Designing an antibody against a helix-turn-helix protein

The target is a helix-turn-helix protein from Bacillales, or possibly one domain of it. The site spans two stretches of helix and loop that mix charged and hydrophobic side chains.

Target sequence: MERKCILGEILREENLTQTKLAEISGVPQSAVSRYSKGQSRLYDINHLFALAKALDRSIEDLFAEEQ

Starting antibody Fv: VH: EVQLVESGGGLVQPKGSLKLSCAASGFTFSDYAMNWVRQAPGKGLEWVARIQDKSQNYATYYADSVKDRFTISRDDSQSMLYLQMNNLKTEDTAMYYCVREPKRDRFGPTRRVFEYWGQGTLVTVSA VL: DIQMTQSTSSLSASLGDRVTISCRASQDIQLRLNWYQQKPDGTVKVLIYYASRLQSGVPSRFSGSGSGTDYSLTISNLEQEDIATYFCQQVLLYPLTFGGGTKLEIK

In silico complex, binder last:
């Protein structure tokens, strides 16, 4: 099962800026930007846990099946 | 009809323990994040703890003032929310409210909205 | 932690008045601001969420506004049943802090 990061969609729906997410999660804004594009193949596991906590999601919920 | 009924409050001495319960009915309990909020007599509201729904693996969060002393938990099969309170202090004296958030929406602004409140159960910590 | 300040702890107004209750956050909370009403008997309900969205069942004389660090709850055409304490709450960052409350009384 192939999955794609949907962080960009989450940010748009919540009207939350990448800069603010970086601030509240402690994840570098450059990583937030890269993950938000949905094309990254590599993710720092600590970033994933921090983003999930900030967004009230499990790590799995940061990704969706690619159609 | 949504109902949240707290119980288990009472008088306890400092350093004692107490377990609060909240019986939920009228909704599918496992779909909702739940909270405890407290209010000291004559004071304002203070968020205490939050527990996520099943879809978010029951992740828990605590106010600093209760961290390592209080444990929030839930039993979805019985539709019960709990707050285990250990090493109680006089400043823990408060009315404790069981609070439900709206049903989780994958994308939306309704997260962390304290939509339904119970009537509260009083905890008094006095020497 | 994000501190929430309601600088007015008590407010007195007449029936029919328009009142505005202020809430200030110690940092930008990007509209993650809710308003609650606590009646004298202790019952609490949410009025406004996401800074300006009216909760179902809440009278339209209640409205919320603001952005960034500065937020307001406005009650138009004040009624007797609006005697209550009003709390703001930020929900951007843990801990999910409340303001100190503003008690509204009718003259």
């Amino acid at each position: 099962m192939e999955r794609k990061c949907i962080l960009g969609e989450i940010l748009r729906e919540e009207n939350l800026t990448q800069t603010k997410l970086a601030e509240i999660s402690g994840v570098p804004q450059s990583a937030v930007s890269r993950y938000s594009k949905g094309q990254s193949r590599l993710y720092d596991i600590n970033h994933l846990f921090a983003l999930a906590k900030a967004l009230d999601r499990s790590i799995e919920d940061l990704f969706a099946e690619e159609q | 009809e949504v109902q949240l009924v707290e119980s288990g409050g009472g008088l306890v001495q400092p350093k004692g323990s107490l377990k609060l319960s909240c019986a939920a009915s009228g909704f599918t309990f496992s779909d909702y994040a739940m909270n405890w909020v407290r209010q000291a007599p004559g004071k304002g509201l203070e968020w205490v703890a939050r527990i996520q729904d099943k879809s978010q693996n029951y992740a828990t969060y605590y106010a600093d003032s209760v961290k390592d002393r209080f444990t929030i938990s839930r039993d979805d099969s019985q539709s019960m929310l709990y707050l285990q309170m250990n090493n109680l202090k006089t400043e823990d004296t408060a009315m404790y409210y069981c609070v439900r958030e709206p049903k989780r929406d994958r994308f939306g602004p309704t997260r962390r909205v304290f939509e339904y409140w119970g009537q509260g159960t009083l905890v008094t910590v006095s020497a | 932690d994000i501190q929430m300040t309601q600088s007015t702890s008590s407010l007195s107004a007449s029936l029919g008045d328009r009142v505005t209750i202020s809430c200030r956050a110690s940092q930008d909370i990007q509209l993650r601001l809710n308003w609650y009403q606590q009646k004298p008997d202790g019952t609490v309900k949410v009025l406004i969420y996401y800074a300006s969205r009216l909760q179902s069942g809440v009278p339209s004389r209640f409205s919320g506004s603001g952005s960034g660090t500065d937020y307001s709850l406005t009650i138009s055409n004040l009624e007797q049943e609006d005697i209550a304490t009003y709390f703001c709450q930020q929900v951007l960052l843990y801990p999910l802090t409340f303001g100190g409350g503003t008690k509204l009384e009718i003259k």

Antibody residues carry H: for the heavy chain or L: for the light chain, numbered sequentially along each, and target residues have no prefix. Every complex here is a computed model, and every outcome a prediction rather than a measurement. Each candidate is built from and compared with the reference, the best design so far.

Q: What happens with Y to F at position L:50, in CDR-L2?

A: The candidate ranks higher and becomes the reference. Tyrosine hydrogen-bonds to the backbone of E14, whereas phenylalanine, lacking the hydroxyl, only grazes E14 and N15. Elsewhere, H:R111 loses its salt bridge to D56 and L:R32 its bridge to E14. These contacts do not explain the gain.

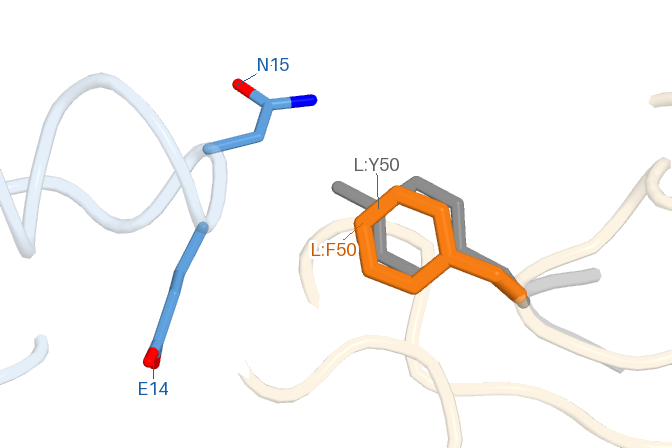
Y to F at position L:50 beside E14 and N15, with the old side chain gray, the new one orange and target residues blue. These views use one predicted model apiece and draw its polar contacts as dashes; the text goes by what most predictions agree on, which may be fewer bonds.

Q: How does Q to F at position L:30, in CDR-L1, fare?

A: It gives a better predicted binder and is kept. Glutamine hydrogen-bonds to T17 and lies against T17 and K20. Phenylalanine gives up that bonding and rests against L16 and K20, while L:R32 regains its salt bridge to E14. The ring may suit the nonpolar surface offered by a leucine and the hydrocarbon stem of a lysine.

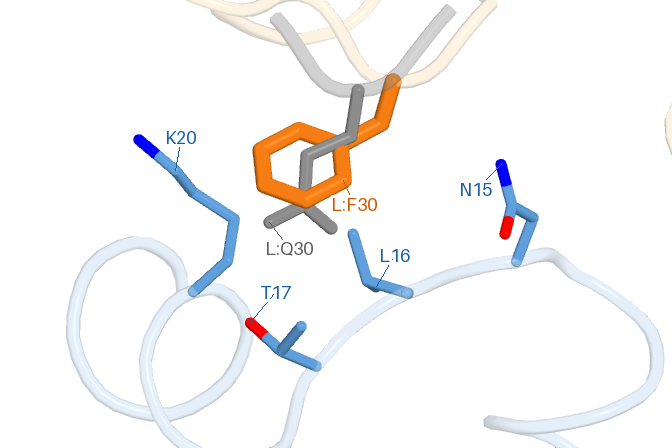
Q to F at position L:30, with N15, L16, T17 and K20.

Q: What about L to D at position L:93, in CDR-L3?

A: This candidate ranks lower, so the reference stands. Both leucine and aspartate lie against I24. Putting a charge beside a hydrophobic residue may carry a cost in this particular design, but the contacts show no clear cause.

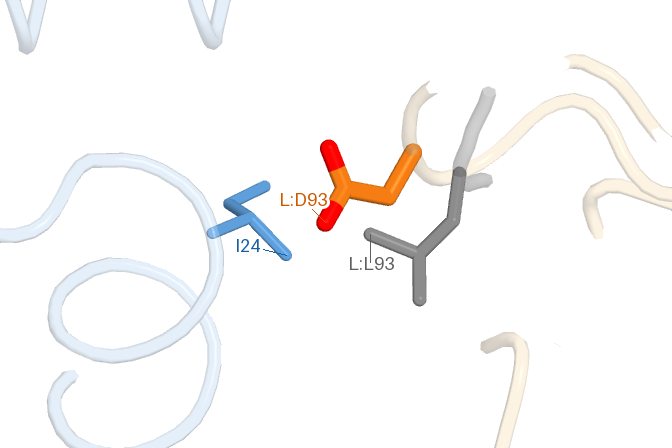
L to D at position L:93, beside I24.

Q: What follows from R to L at position L:32, in CDR-L1?

A: The candidate is expected to be a much weaker binder, and arginine stays. In the reference, L:R32 lies against E14, hydrogen-bonds to its backbone and pairs with its charge. Leucine can supply neither polar interaction, which may be why the candidate cannot be placed reliably on the target.

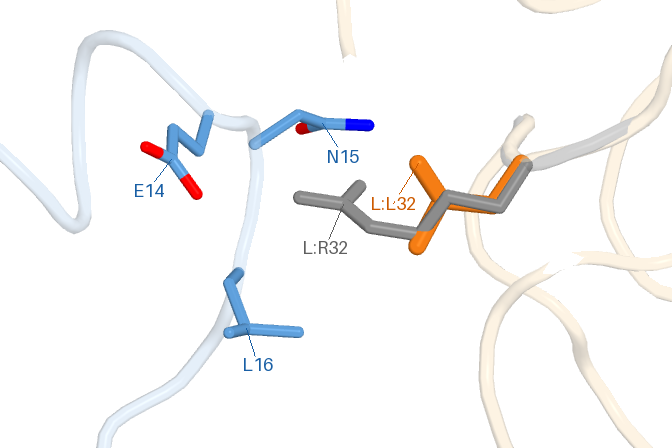
R to L at position L:32, overlaid on the reference pose with E14, N15 and L16.

Q: How does L to G at position L:93 compare?

A: It makes a poorer predicted binder and is dropped. Glycine has no side chain to reach I24 and keeps no consistent contact with the target. H:R104 also loses a salt bridge to D61. Either loss could contribute, as could a more flexible loop.

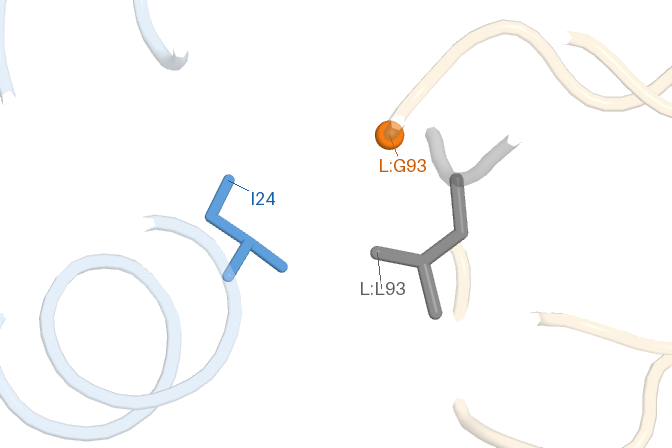
L to G at position L:93, beside I24.

Q: What does F to R at position L:30 do?

A: The candidate ranks far lower and is set aside. Its placement is uncertain, so the arginine's contacts are unknown. The change removes the ring lying against L16 and K20, and its positive charge may repel that lysine.

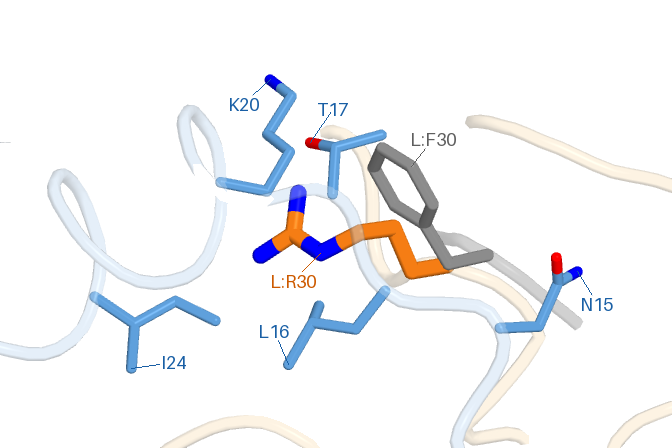
F to R at position L:30, with N15, L16, T17, K20 and I24.

Q: And F to E at position L:30?

A: This too is a much poorer predicted binder, so L:F30 remains. Glutamate could in principle pair with K20, yet no dependable bound arrangement emerges. With both charges disfavored and glutamine ranking below phenylalanine, the patch at L16 and K20 seems to prefer a nonpolar partner.

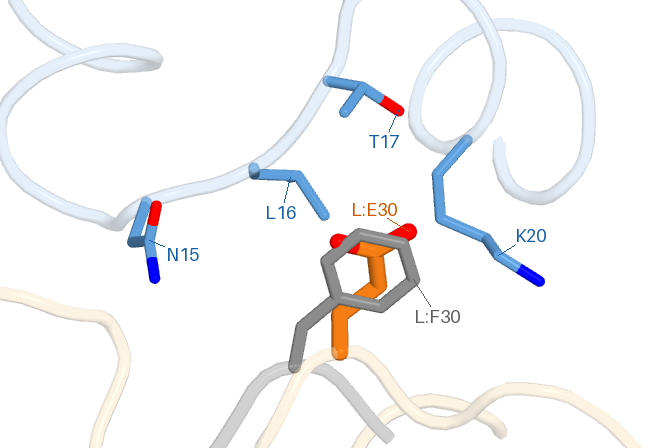
F to E at position L:30, with N15, L16, T17 and K20.

Q: What comes of Q to L at position H:56, in CDR-H2?

A: The candidate is expected to be a stronger binder and becomes the reference. Glutamine sits against D56 and R57 and hydrogen-bonds to the R57 backbone. Leucine loses that bond but extends the contact to S58, suggesting that fit against this loop matters more than the bond. Elsewhere, H:R112 gains a hydrogen bond to the A54 backbone, L:F30 reaches T17 and L:R32 meets L16.

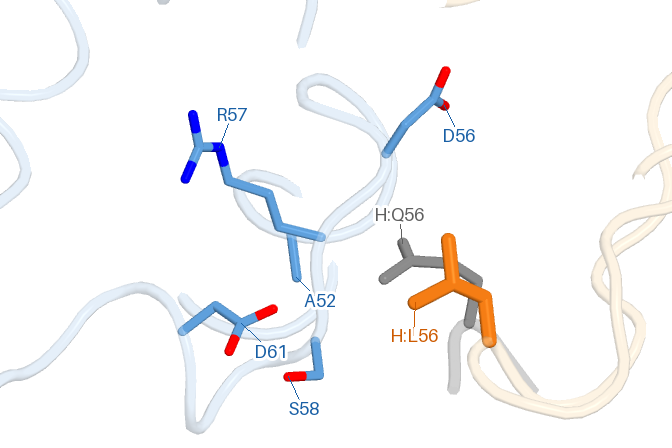
Q to L at position H:56, with A52, D56, R57, S58 and D61.

Q: What is the effect of R to E at position L:32?

A: It ranks far lower and is not kept. Arginine engages both the backbone and the charge of E14 and leans on L16, whereas the glutamate candidate has no trustworthy placement. Repulsion from E14 is plausible, but since neutral leucine also fares badly, losing arginine's interactions is the likely common cause.

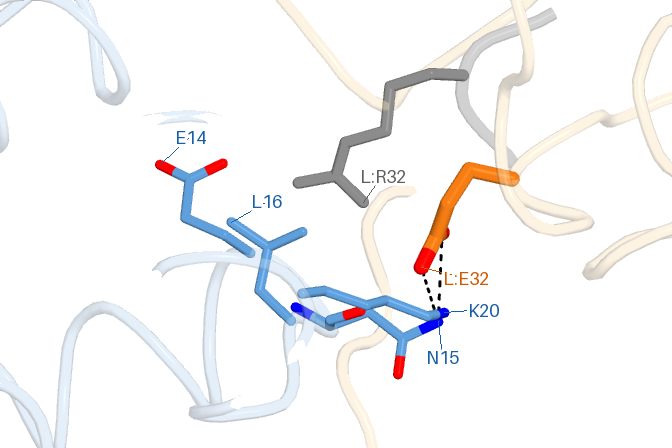
R to E at position L:32, with E14, N15, L16 and K20.

Q: How does L to D at position L:93 fare on the present reference?

A: This time it yields a better predicted binder and is carried forward. Here leucine only brushes E23, while aspartate settles against I24. The earlier reference differs only at H:56, but there leucine already meets I24, so aspartate may now be restoring a missing contact. The same change can have opposite effects in different backgrounds.

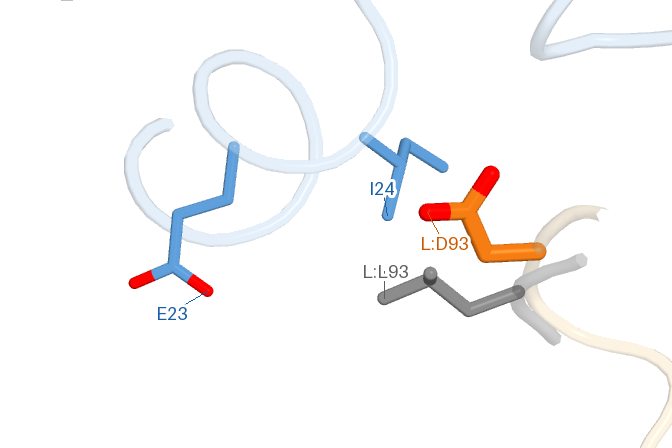
L to D at position L:93, with E23 and I24.

Q: What happens with G to L at position H:108, in CDR-H3?

A: The ranking is about the same, and glycine stays. Neither residue holds a lasting contact with the target, so the added side chain appears to have nothing to engage.

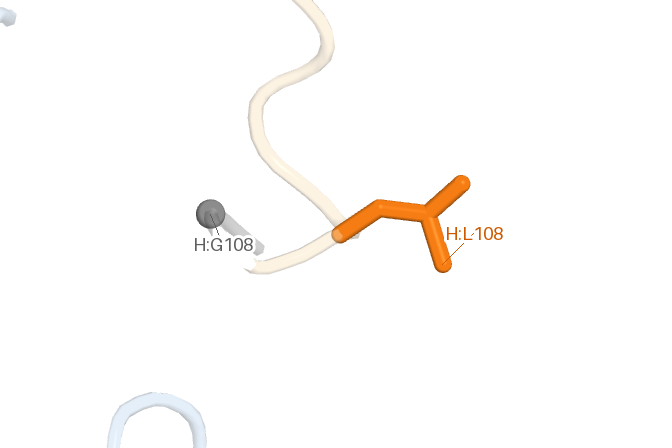
G to L at position H:108, with no target residue near enough to draw.

Q: What about R to Y at position H:111, in CDR-H3, together with Y to F at position L:94, in CDR-L3?

A: The pair ranks higher, and both changes enter the reference. H:R111 forms a salt bridge with E14 and touches D56, but sits near the positive R57, while L:Y94 only skims D56. Neither replacement contacts the target consistently. Meanwhile, H:R106 trades a backbone hydrogen bond to R57 for a salt bridge with D61, and the H:T60 backbone bonds to K53. Relief of charge repulsion may help, but neither change can be credited alone.

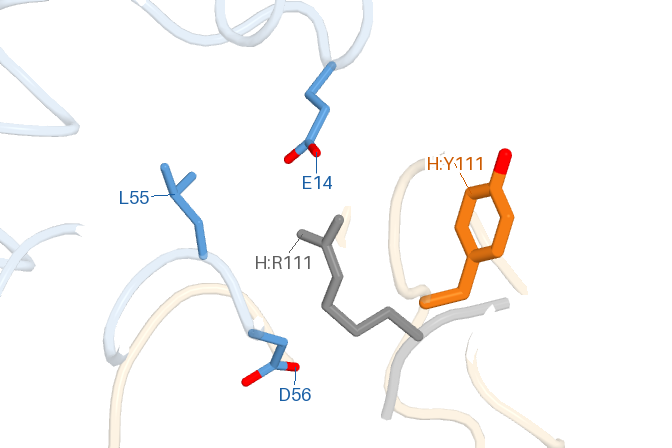
R to Y at position H:111, with E14, L55 and D56.

Q: How do R to K at position H:50, in CDR-H2, and D to R at position L:28, in CDR-L1, fare together?

A: The candidate is expected to be a weaker binder, and neither change is kept. H:R50 forms a salt bridge with D56, which the shorter lysine scarcely reaches. At L:28, both residues have only marginal contact with K20. The lost bridge is a plausible cause, though a new positive charge near K20 could also matter.

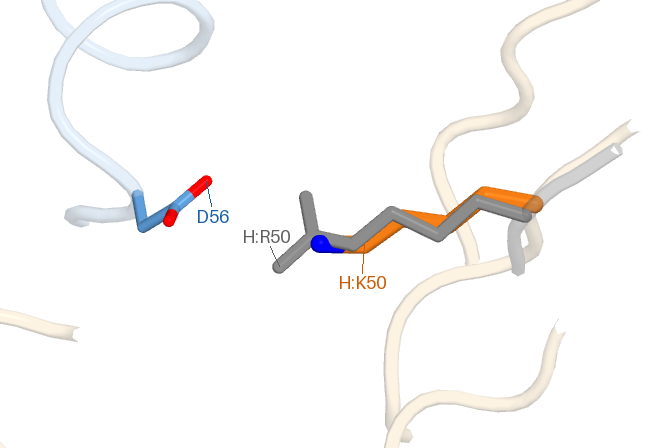
R to K at position H:50, beside D56.

Q: What results from L to T at position L:31, in CDR-L1, with L to K at position L:92, in CDR-L3?

A: The result is a much poorer predicted binder, so both leucines stay. In the reference, L:L31 just brushes N15, while L:L92 nestles against K20 and I24. The candidate cannot be positioned with confidence. Lysine may disturb that hydrophobic contact and repel K20, but its effect is not separated from the threonine's.

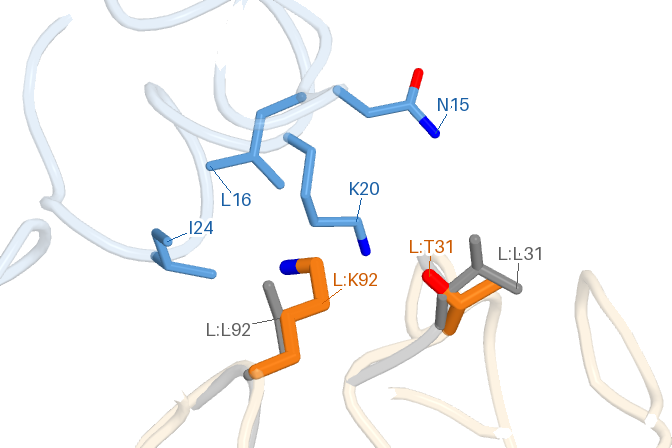
L to K at position L:92 and L to T at position L:31, overlaid on the reference pose with N15, L16, K20 and I24.

Q: What does L to V at position L:31 do alone?

A: It ranks about level with the reference, which is retained. The shorter valine loses leucine's faint contact with N15, suggesting that this contact contributes little.

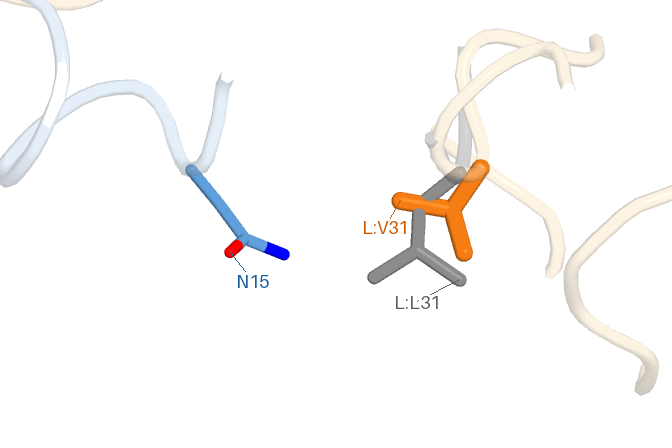
L to V at position L:31, beside N15.

Q: How does F to W at position H:107, in CDR-H3, compare?

A: Predicted binding is essentially unchanged, and phenylalanine stays. Both rings make only glancing contact with E13 and R57, so the larger one apparently finds no extra surface to cover.

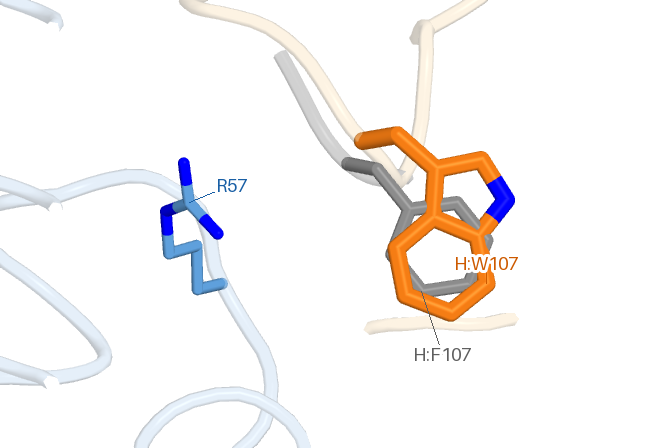
F to W at position H:107, beside R57.

The best design is the reference formed by the paired changes at H:111 and L:94. It differs from the start in carrying H:L56, H:Y111, L:F30, L:F50, L:D93 and L:F94. It ranks far higher than the starting antibody, and its interface is predicted with confidence.

Final sequence: VH: EVQLVESGGGLVQPKGSLKLSCAASGFTFSDYAMNWVRQAPGKGLEWVARIQDKSLNYATYYADSVKDRFTISRDDSQSMLYLQMNNLKTEDTAMYYCVREPKRDRFGPTYRVFEYWGQGTLVTVSA VL: DIQMTQSTSSLSASLGDRVTISCRASQDIFLRLNWYQQKPDGTVKVLIYFASRLQSGVPSRFSGSGSGTDYSLTISNLEQEDIATYFCQQVLDFPLTFGGGTKLEIK

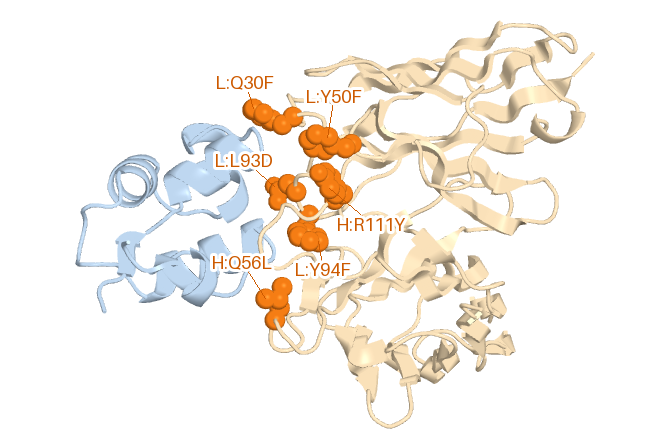
The whole final complex, with the target pale blue, the binder pale orange and side chains that differ from the start as orange spheres.

Against this target, the predictions favor arginines facing the acidic residues: L:R32 at E14, H:R50 and H:R112 at D56, and H:R106 at D61. Of these, only L:R32 is tested by single changes. They also favor nonpolar side chains nearby, with phenylalanine at L:30 over L16, T17 and K20, leucine at H:56 along D56 to S58, and probably leucine at L:92 against K20 and I24. Phenylalanine is preferred to tyrosine at L:50. Position L:93 seems to need a side chain that reaches I24, with the choice depending on the rest of the design.

The predictions argue against a charge at L:30, replacing L:R32, glycine at L:93 and, less certainly, new positive charges near K20. The single changes tried at L:31, H:107 and H:108, where contact is faint or absent, make little predicted difference.